Target, archaemetzincin: MIINLLPVGKISSELIEEIANFIQERITVDVKIKDKLTLGVKMDETRGQYNAIHILEILLNFFEPDKLLGVCDVDIFVPGMNFVFGVVNGIGGEVGIVSITRLRQEFYGLPQDLEIFKSRVRKEVLHELGHLIGLSHCPDPSCVMHFSNSLMDTDYKKDELCDICNEKMKQILKYLY

Starting design, a 64-residue minibinder: MITLEDAVDMVRDAVENGEVSVETFEKIAERVKEDLSKEEQKEFNRRMSDILGFNSQPGFFDDQ

Modelled complex:
């Protein structure tokens, strides 16, 4: 399986490379870092956020097999929500987007902590990739596939699949690829 | 007036039909806000997170 990792808008190339290395360390896939996509969607001015469904529509137009995961540093929402950390176009789908903006301590008026930030990025990226590959939410609160209601839930869980989810992942990858 | 299951089915149908679009999801969100109780909106949000694979969201429609 090839994961196309797409920088969306202004985002650190060093962070993108770290994400690519992390993905290949955790799951048996090939990662291709794509050329940056300039975000051409209009910001919702009242929210100061971008509609993540609009971003997914755009990513579908740029889709390359087998999966496309965008990473952006702008705040995103889904209609009817205050915000989301990431979203995919369906379990086992083609495209997803992760926003790193709210993963920073600074977003909440707290002192910078790069280790907490990078840990959260790894967890959110692996969570959305798990969905794209075909995993559902896991009831184990320490599994990266566990649903997070807050950053506290994200900080509690590991940047790893539990044994059950890891075995499911291996079977999906073996069957499809 | 739609039910919780109607709203969930609308999201699932949009995904299955390749209609994950701003227009479709704005219509669904408006119906949910208008027709569902706050408790049903929380459950819709959870069900939607299972379908669209999103993480962490402060209360659905709580930004109002």
């Amino acid at each position: 399986m090839i994961i196309n990792l797409l920088p969306v808008g202004k985002i650190s190339s060093e962070l993108i490379e770290e994400i690519a290395n992390f993905i290949q360390e955790r799951i048996t896939v090939d990662v291709k870092i794509k050329d940056k996509l300039t975000l051409g969607v209009k910001m919702d001015e009242t929210r100061g956020q971008y509609n993540a469904i609009h971003i997914l529509e755009i990513l579908l137009n740029f889709f390359e097999p087998d999966k496309l995961l965008g990473v952006c540093d702008v705040d995103i929402f889904v209609p009817g929500m205050n915000f989301v950390f990431g979203v995919v176009n369906g379990i086992g789908g083609e495209v997803g987007i992760v926003s790193i903006t709210r993963l920073r301590q600074e977003f909440y008026g707290l002192p910078q902590d790069l280790e907490i930030f990078k840990s959260r990025v790894r967890k959110e990226v692996l969570h959305e990739l798990g969905h794209l590959i075909g995993l559902s939410h896991c009831p184990d609160p320490s599994c990266v596939m566990h649903f997070s209601n807050s950053l506290m839930d994200t900080d509690y869980k590991k940047d790893e699949l539990c044994d059950i989810c890891n075995e499911k992942m291996k079977q999906i990858l073996k069957y499809l690829y | 007036m739609i039910t919780l299951e109607d709203a969930v089915d609308m999201v699932r149908d949009a995904v299955e039909n390749g209609e994950v679009s701003v227009e479709t999801f704005e219509k669904i969100a408006e119906r949910v806000k208008e027709d569902l109780s706050k408790e049903e909106q929380k459950e819709f949000n959870r069900r939607m997170s299972d379908i669209l694979g999103f993480n962490s969201q402060p209360g659905f429609f709580d930004d109002q």

Archaemetzincin is a zinc metalloprotease, and the site lay along the cleft that holds its metal-binding histidines. A target strand running from Asn82 to Val88 lined the cleft, preceded by a loop carrying Pro79, Gly80 and Met81. Nearby were the target's helical Glu124 and His127 and its loop residues His137, Phe147 and Ser148.

The starting binder laid a short strand in this cleft, with its Asn55 reaching target Glu124 and Ser148. Its third helix rested against target Met81, His137 and Phe147, while its second helix covered target Ile53, His54 and Pro79. All structures and outcomes described here were computed, and none was measured in an experiment.

## Round 1: Val15

The change p.Val15Tyr, in the binder's first helix, was predicted to impair binding. Valine had only grazed target Asn89 and Gly90, and with tyrosine the binder could not be placed with confidence. The ring may have been too large for the space beside that loop, but there were no reliable contacts to confirm it. Val15 stayed.

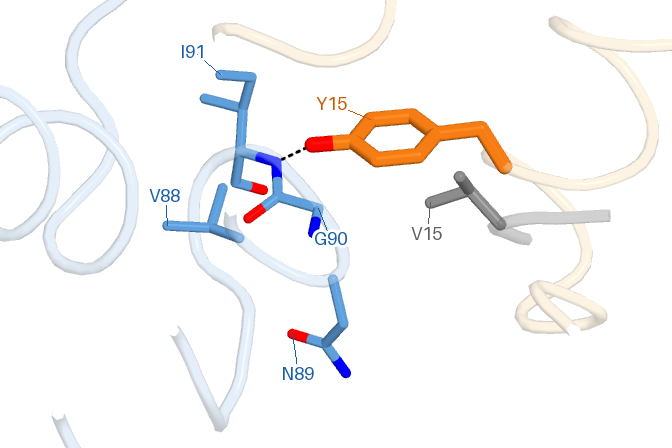
Binder change p.Val15Tyr, with the old side chain in gray, the new one in orange, and target Val88, Asn89, Gly90 and Ile91 in blue. Throughout, dashed lines are the polar contacts of just the one model drawn; the text goes by what most predictions agree on, which may be fewer bonds.

## Round 2: Gln57

In the binder's strand, p.Gln57Val left predicted binding about the same. Glutamine had lain loosely near target Met81, Phe83 and Asn149, whereas valine settled against Phe83. A branched hydrophobic residue suits both a strand and an aromatic neighbour, but the contact brought no clear advantage, and glutamine was retained.

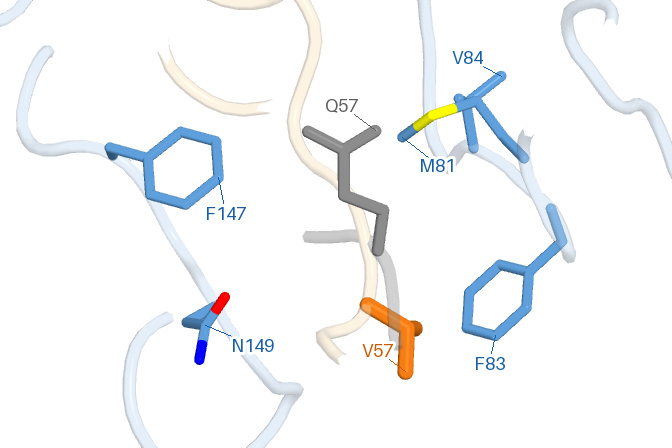
Binder change p.Gln57Val beside target Met81, Phe83 and Asn149.

## Round 3: Asn55 and Ser56

The strand pair p.Asn55Trp/p.Ser56Met came out behind in the prediction. Binder Asn55 had fitted among target Phe85, Glu124, His127 and Ser148, hydrogen bonding to Glu124 and the Ser148 backbone, while binder Ser56 made only glancing contacts. The variant yielded no dependable bound structure and was dropped. Replacing small polar residues with bulky ones probably crowded the cleft and broke those bonds, though neither change could be blamed alone.

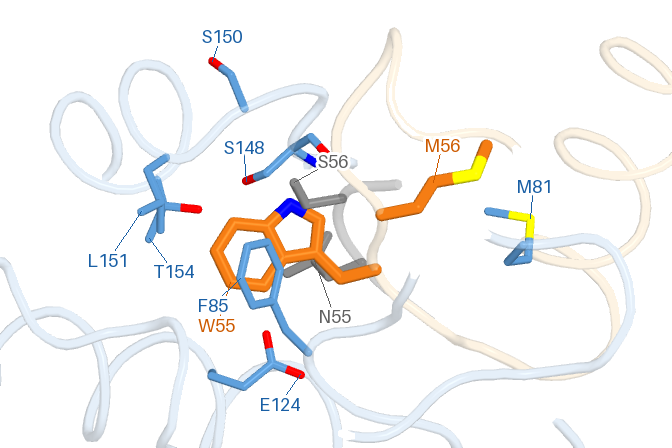
Binder changes p.Asn55Trp/p.Ser56Met among target Met81, Phe85, Glu124 and Ser148.

## Round 4: Asn55 and Pro58

Also in the strand, p.Asn55Tyr/p.Pro58Ala was predicted to impair binding. Again the binder's placement was uncertain. Its Pro58 had scarcely met target Asn82, although proline can matter by stiffening the backbone. This round and the previous one both put an aromatic ring at position 55, suggesting that the pocket by target Glu124 preferred a compact amide, but each carried another change too. The starting sequence remained the best design so far.

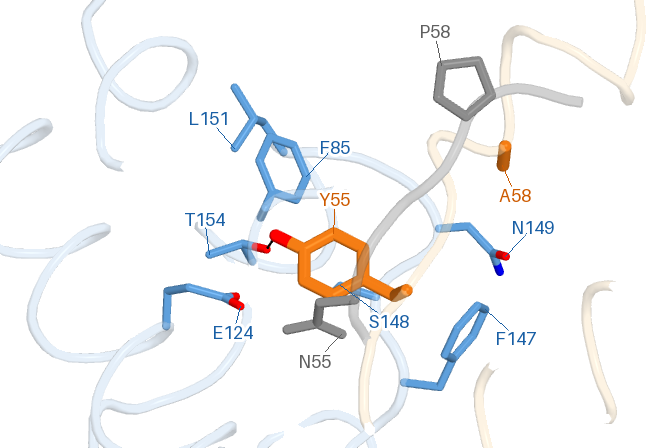
Binder changes p.Asn55Tyr/p.Pro58Ala with target Phe85, Glu124, Phe147 and Ser148.

## Round 5: Ser21

With p.Ser21Thr, in the loop before the second helix, the binder came out ahead in the prediction. Serine had only brushed target Ile53 and Glu57. Threonine rested against Glu57, and the backbone of binder Val22 gained a hydrogen bond to that same residue. The added methyl group may have steadied the loop in this version of the binder while preserving a hydroxyl. Thr21 was carried forward.

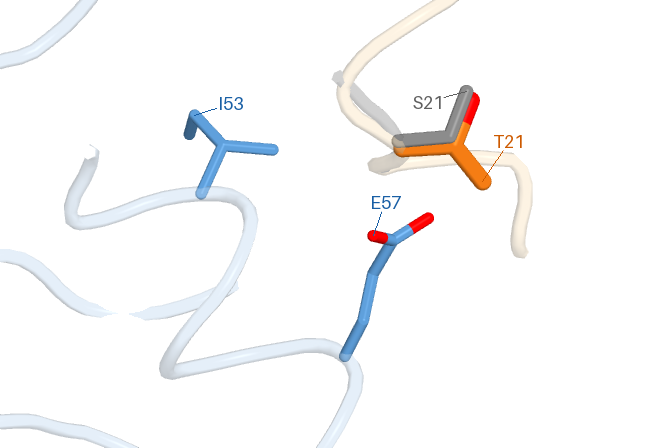
Binder change p.Ser21Thr next to target Ile53 and Glu57.

## Round 6: Phe54

The strand change p.Phe54Ala was predicted to improve binding. Phenylalanine had pressed against target Met81, Val84 and Val87, and alanine kept only the Val87 contact. In exchange, binder Leu52 reached Val87, and binder Asn55 formed a backbone hydrogen bond with target Gly86 and gained packing against Glu124. A plausible reading is that the ring, despite its hydrophobic contacts, had kept the binder's strand from seating closely. Ala54 was adopted.

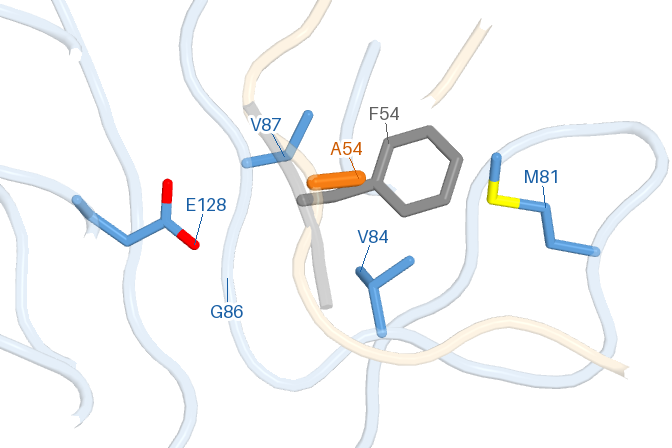
Binder change p.Phe54Ala facing target Met81, Val84, Gly86 and Val87.

## Round 7: Ser56

Further along the strand, p.Ser56Gly came out ahead in the prediction. Serine had skimmed target Phe83 to Phe85 and Phe147 to Asn149, while glycine made a backbone hydrogen bond with Ser148. Binder Gln57 gained a backbone bond with target Asn82, and binder Val15 and Asn45 met target Gly90 and Gly80 respectively, although binder Ala29 left target Pro79. Glycine's flexibility and lack of a side chain probably let the backbones approach more closely. It joined the best design so far.

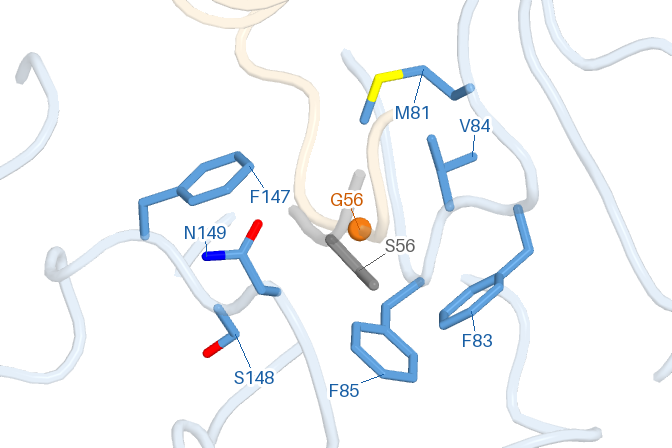
Binder change p.Ser56Gly amid target Phe83, Phe85, Phe147 and Ser148.

## Round 8: Ile51

In the third helix, p.Ile51Lys was predicted to impair binding. Both residues made only marginal contact with target Gly90 and Ile91, so the local contacts did not explain the result. Elsewhere, binder Val15 lost target Gly90 and binder Phe25 lost target Ile53. Isoleucine may have supported the packing of the binder's own helices in a way that charged lysine could not. Ile51 was kept.

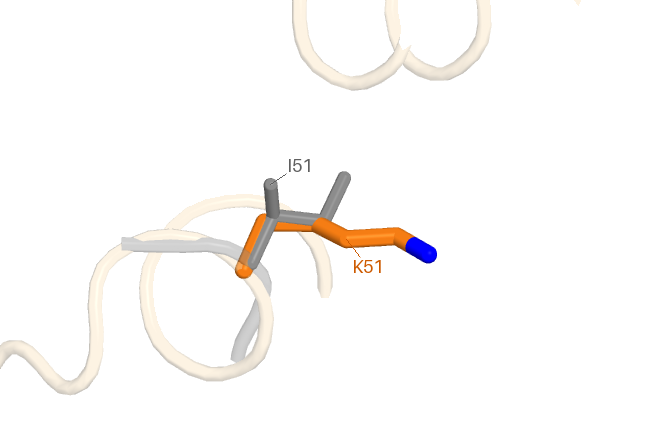
Binder change p.Ile51Lys, with no target residue near enough to draw.

## Round 9: Phe61

The prediction put p.Phe61Asn, in the binder's tail loop, ahead. Phenylalanine had lain on target Pro79 and Gly80, whereas asparagine touched target Arg47 and bonded through its backbone to Asn82. Binder Met48, Ser49 and Pro58 also gained contacts with target Gly80, Met81 and Phe147 respectively. A smaller, polar residue seemed to let the tail and its surroundings settle differently, and Asn61 was carried forward.

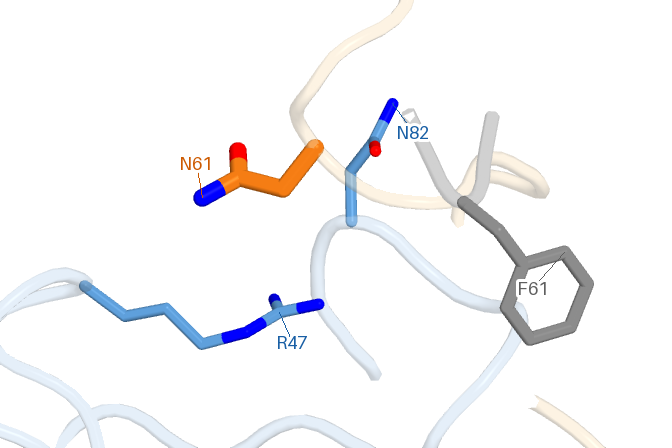
Binder change p.Phe61Asn near target Arg47 and Asn82, with the old binder laid onto the new pose.

## Round 10: Ser49 and Asp50

The third-helix pair p.Ser49Gly/p.Asp50Leu came out far behind in the prediction. Glycine gave up serine's contact with target Met81, and leucine lay against target His137 without the hydrogen bond that aspartate had made. Binder Met48 lost target Gly80 and Met81, and binder Val22 lost Ile53, though binder Ala54 picked up Met81. Glycine may have loosened the helix, the lost polar bond may have been costly, or both. Neither change was kept.

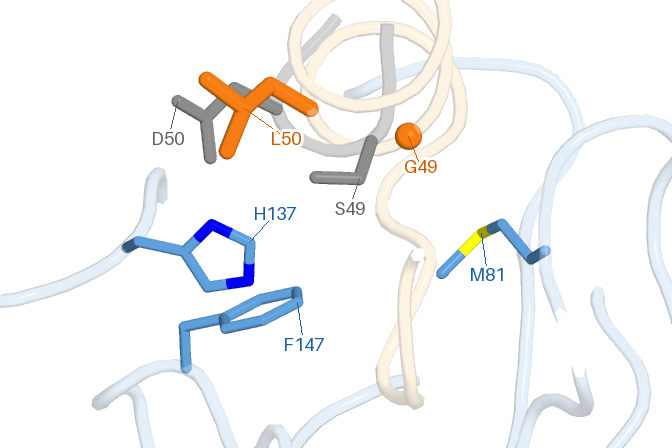
Binder changes p.Ser49Gly/p.Asp50Leu beside target Met81, His137 and Phe147.

## Round 11: Lys38 and Gln57

Combining a third-helix change with a strand change, p.Lys38Pro/p.Gln57Lys was predicted to impair binding severely. Position 38 had no lasting contact with the target before or after. Lys57 preserved the backbone bonds to target Asn82 and Phe83 and the packing on Phe83, but lost glutamine's side-chain bond and packing with Asn82. Binder Asn61 lost its bond to Asn82 as well. These losses could account for the result, but so could proline disturbing the helix. The pair was discarded.

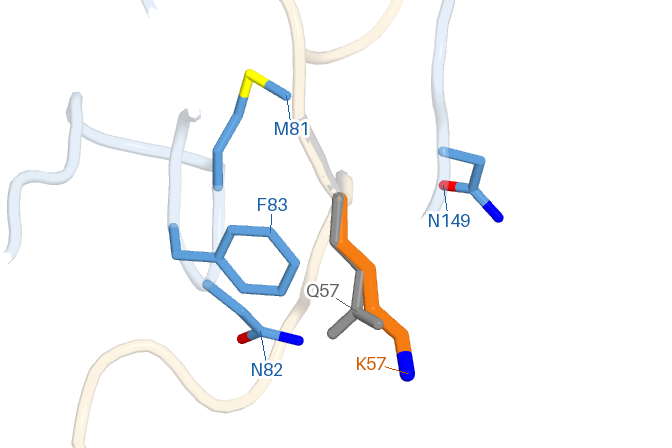
Binder change p.Gln57Lys with target Met81, Asn82, Phe83 and Asn149.

## Round 12: Asn45 and Ser49

On one face of the third helix, p.Asn45Ser/p.Ser49Ala was predicted to improve binding. Ser45 kept asparagine's hydrogen bond to the backbone of target Gly80, without the accompanying packing. Ala49 held on to target Met81 and added Phe147, and binder Ala29 returned to target Pro79. Alanine favors helices and suits such hydrophobic neighbours, which may have helped, but the contributions were not separated. Both changes entered the best design so far.

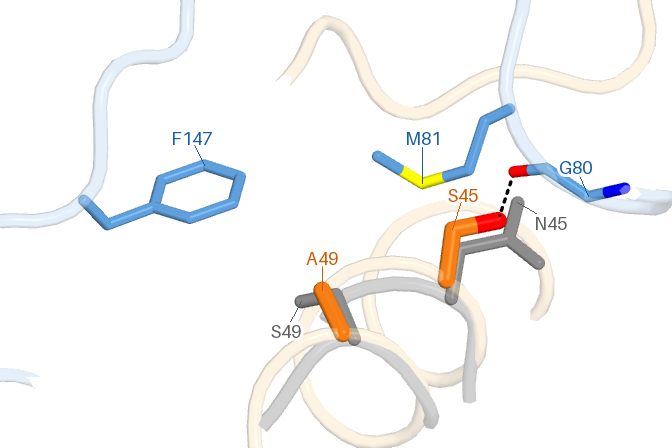
Binder changes p.Asn45Ser/p.Ser49Ala against target Gly80, Met81 and Phe147.

## Round 13: Thr21 and Asn61

The loop changes p.Thr21Ser/p.Asn61Asp came out about level in the prediction. Serine drew back from target Glu57, binder Val22 lost its bond there, and Asp61 merely grazed target Asn82 where asparagine had bonded. The contacts did not explain why this cost so little, and the result tempered the earlier case for threonine. The pair was not adopted.

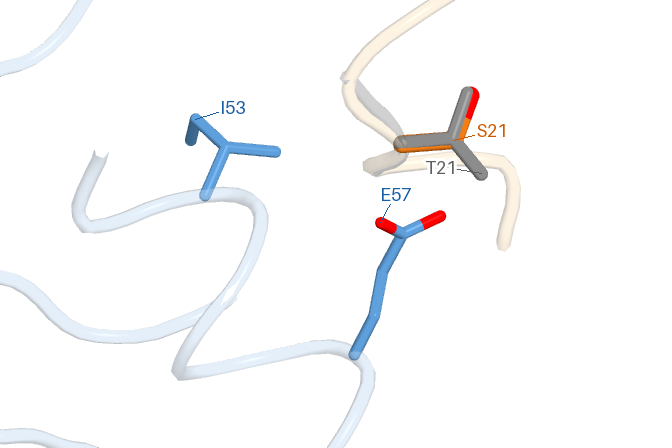
Binder change p.Thr21Ser by target Ile53 and Glu57.

## Round 14: Asn61

On its own, the tail change p.Asn61Asp made little difference to predicted binding. Here aspartate kept the hydrogen bond to target Asn82. That bond came from the binder's backbone, which may be why a similarly sized side chain served about as well despite its charge. Asn61 stayed.

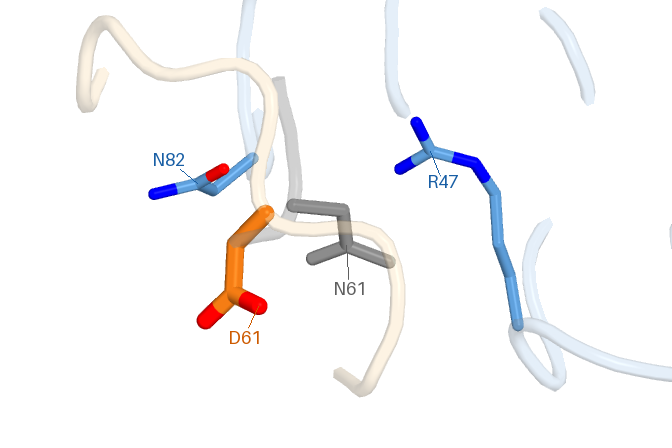
Binder change p.Asn61Asp near target Arg47 and Asn82.

## Round 15: Ala54

Predicted binding was essentially unchanged by p.Ala54Thr in the strand. Like alanine, threonine touched target Val87 and bonded through its backbone to His137. Its hydroxyl added a bond to the backbone of target Gly86, but binder Asn55 lost its packing against Glu124. Gain and loss may have cancelled, and alanine was retained.

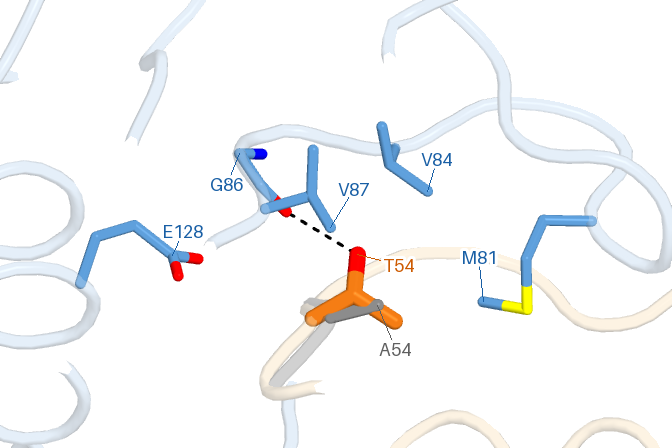
Binder change p.Ala54Thr facing target Val84, Gly86, Val87 and Glu128.

## The resulting design

The best design overall came from round 12 and carried p.Ser21Thr/p.Asn45Ser/p.Ser49Ala/p.Phe54Ala/p.Ser56Gly/p.Phe61Asn. It came out far ahead of the starting design in the prediction, with a confidently modelled interface.

Final sequence: MITLEDAVDMVRDAVENGEVTVETFEKIAERVKEDLSKEEQKEFSRRMADILGANGQPGFNDDQ

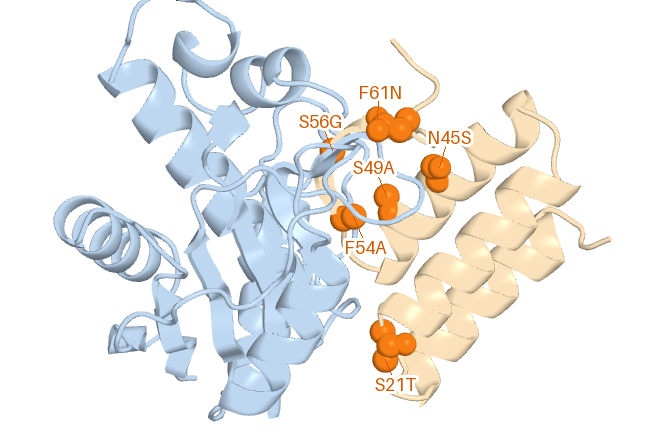
The whole final complex, with the target in pale blue, the binder in pale orange, and side chains that differ from the start as orange spheres.

## What the predictions favored

At the centre, the predictions favored a slim binder strand bonded to the target's backbone. That meant alanine or threonine at position 54 against target Val87, and glycine at 56 beside target Ser148. Between them, binder Asn55 supplied a compact amide for target Glu124 and Ser148. Binder Gln57 engaged target Asn82 and Phe83, although valine had been tolerated before the strand was trimmed.

Around the strand, the favored third helix offered Ser45 to target Gly80, hydrophobic Met48 and Ala49 to target Met81, and Asp50 as a hydrogen-bond partner for target His137. The evidence at positions 45, 49 and 50 came only from paired changes. Binder Val20, Val22 and Phe25, never varied, covered target Ile53. Asparagine or aspartate suited binder position 61, while the preference for threonine at 21 was less certain.

The predictions argued against tyrosine at binder position 15, lysine at 51, and phenylalanine at 54 or 61. They also disfavored the pairs that put an aromatic ring at 55 and, most strongly, those that combined glycine or proline in the third helix with the loss of a side-chain hydrogen bond to target His137 or Asn82.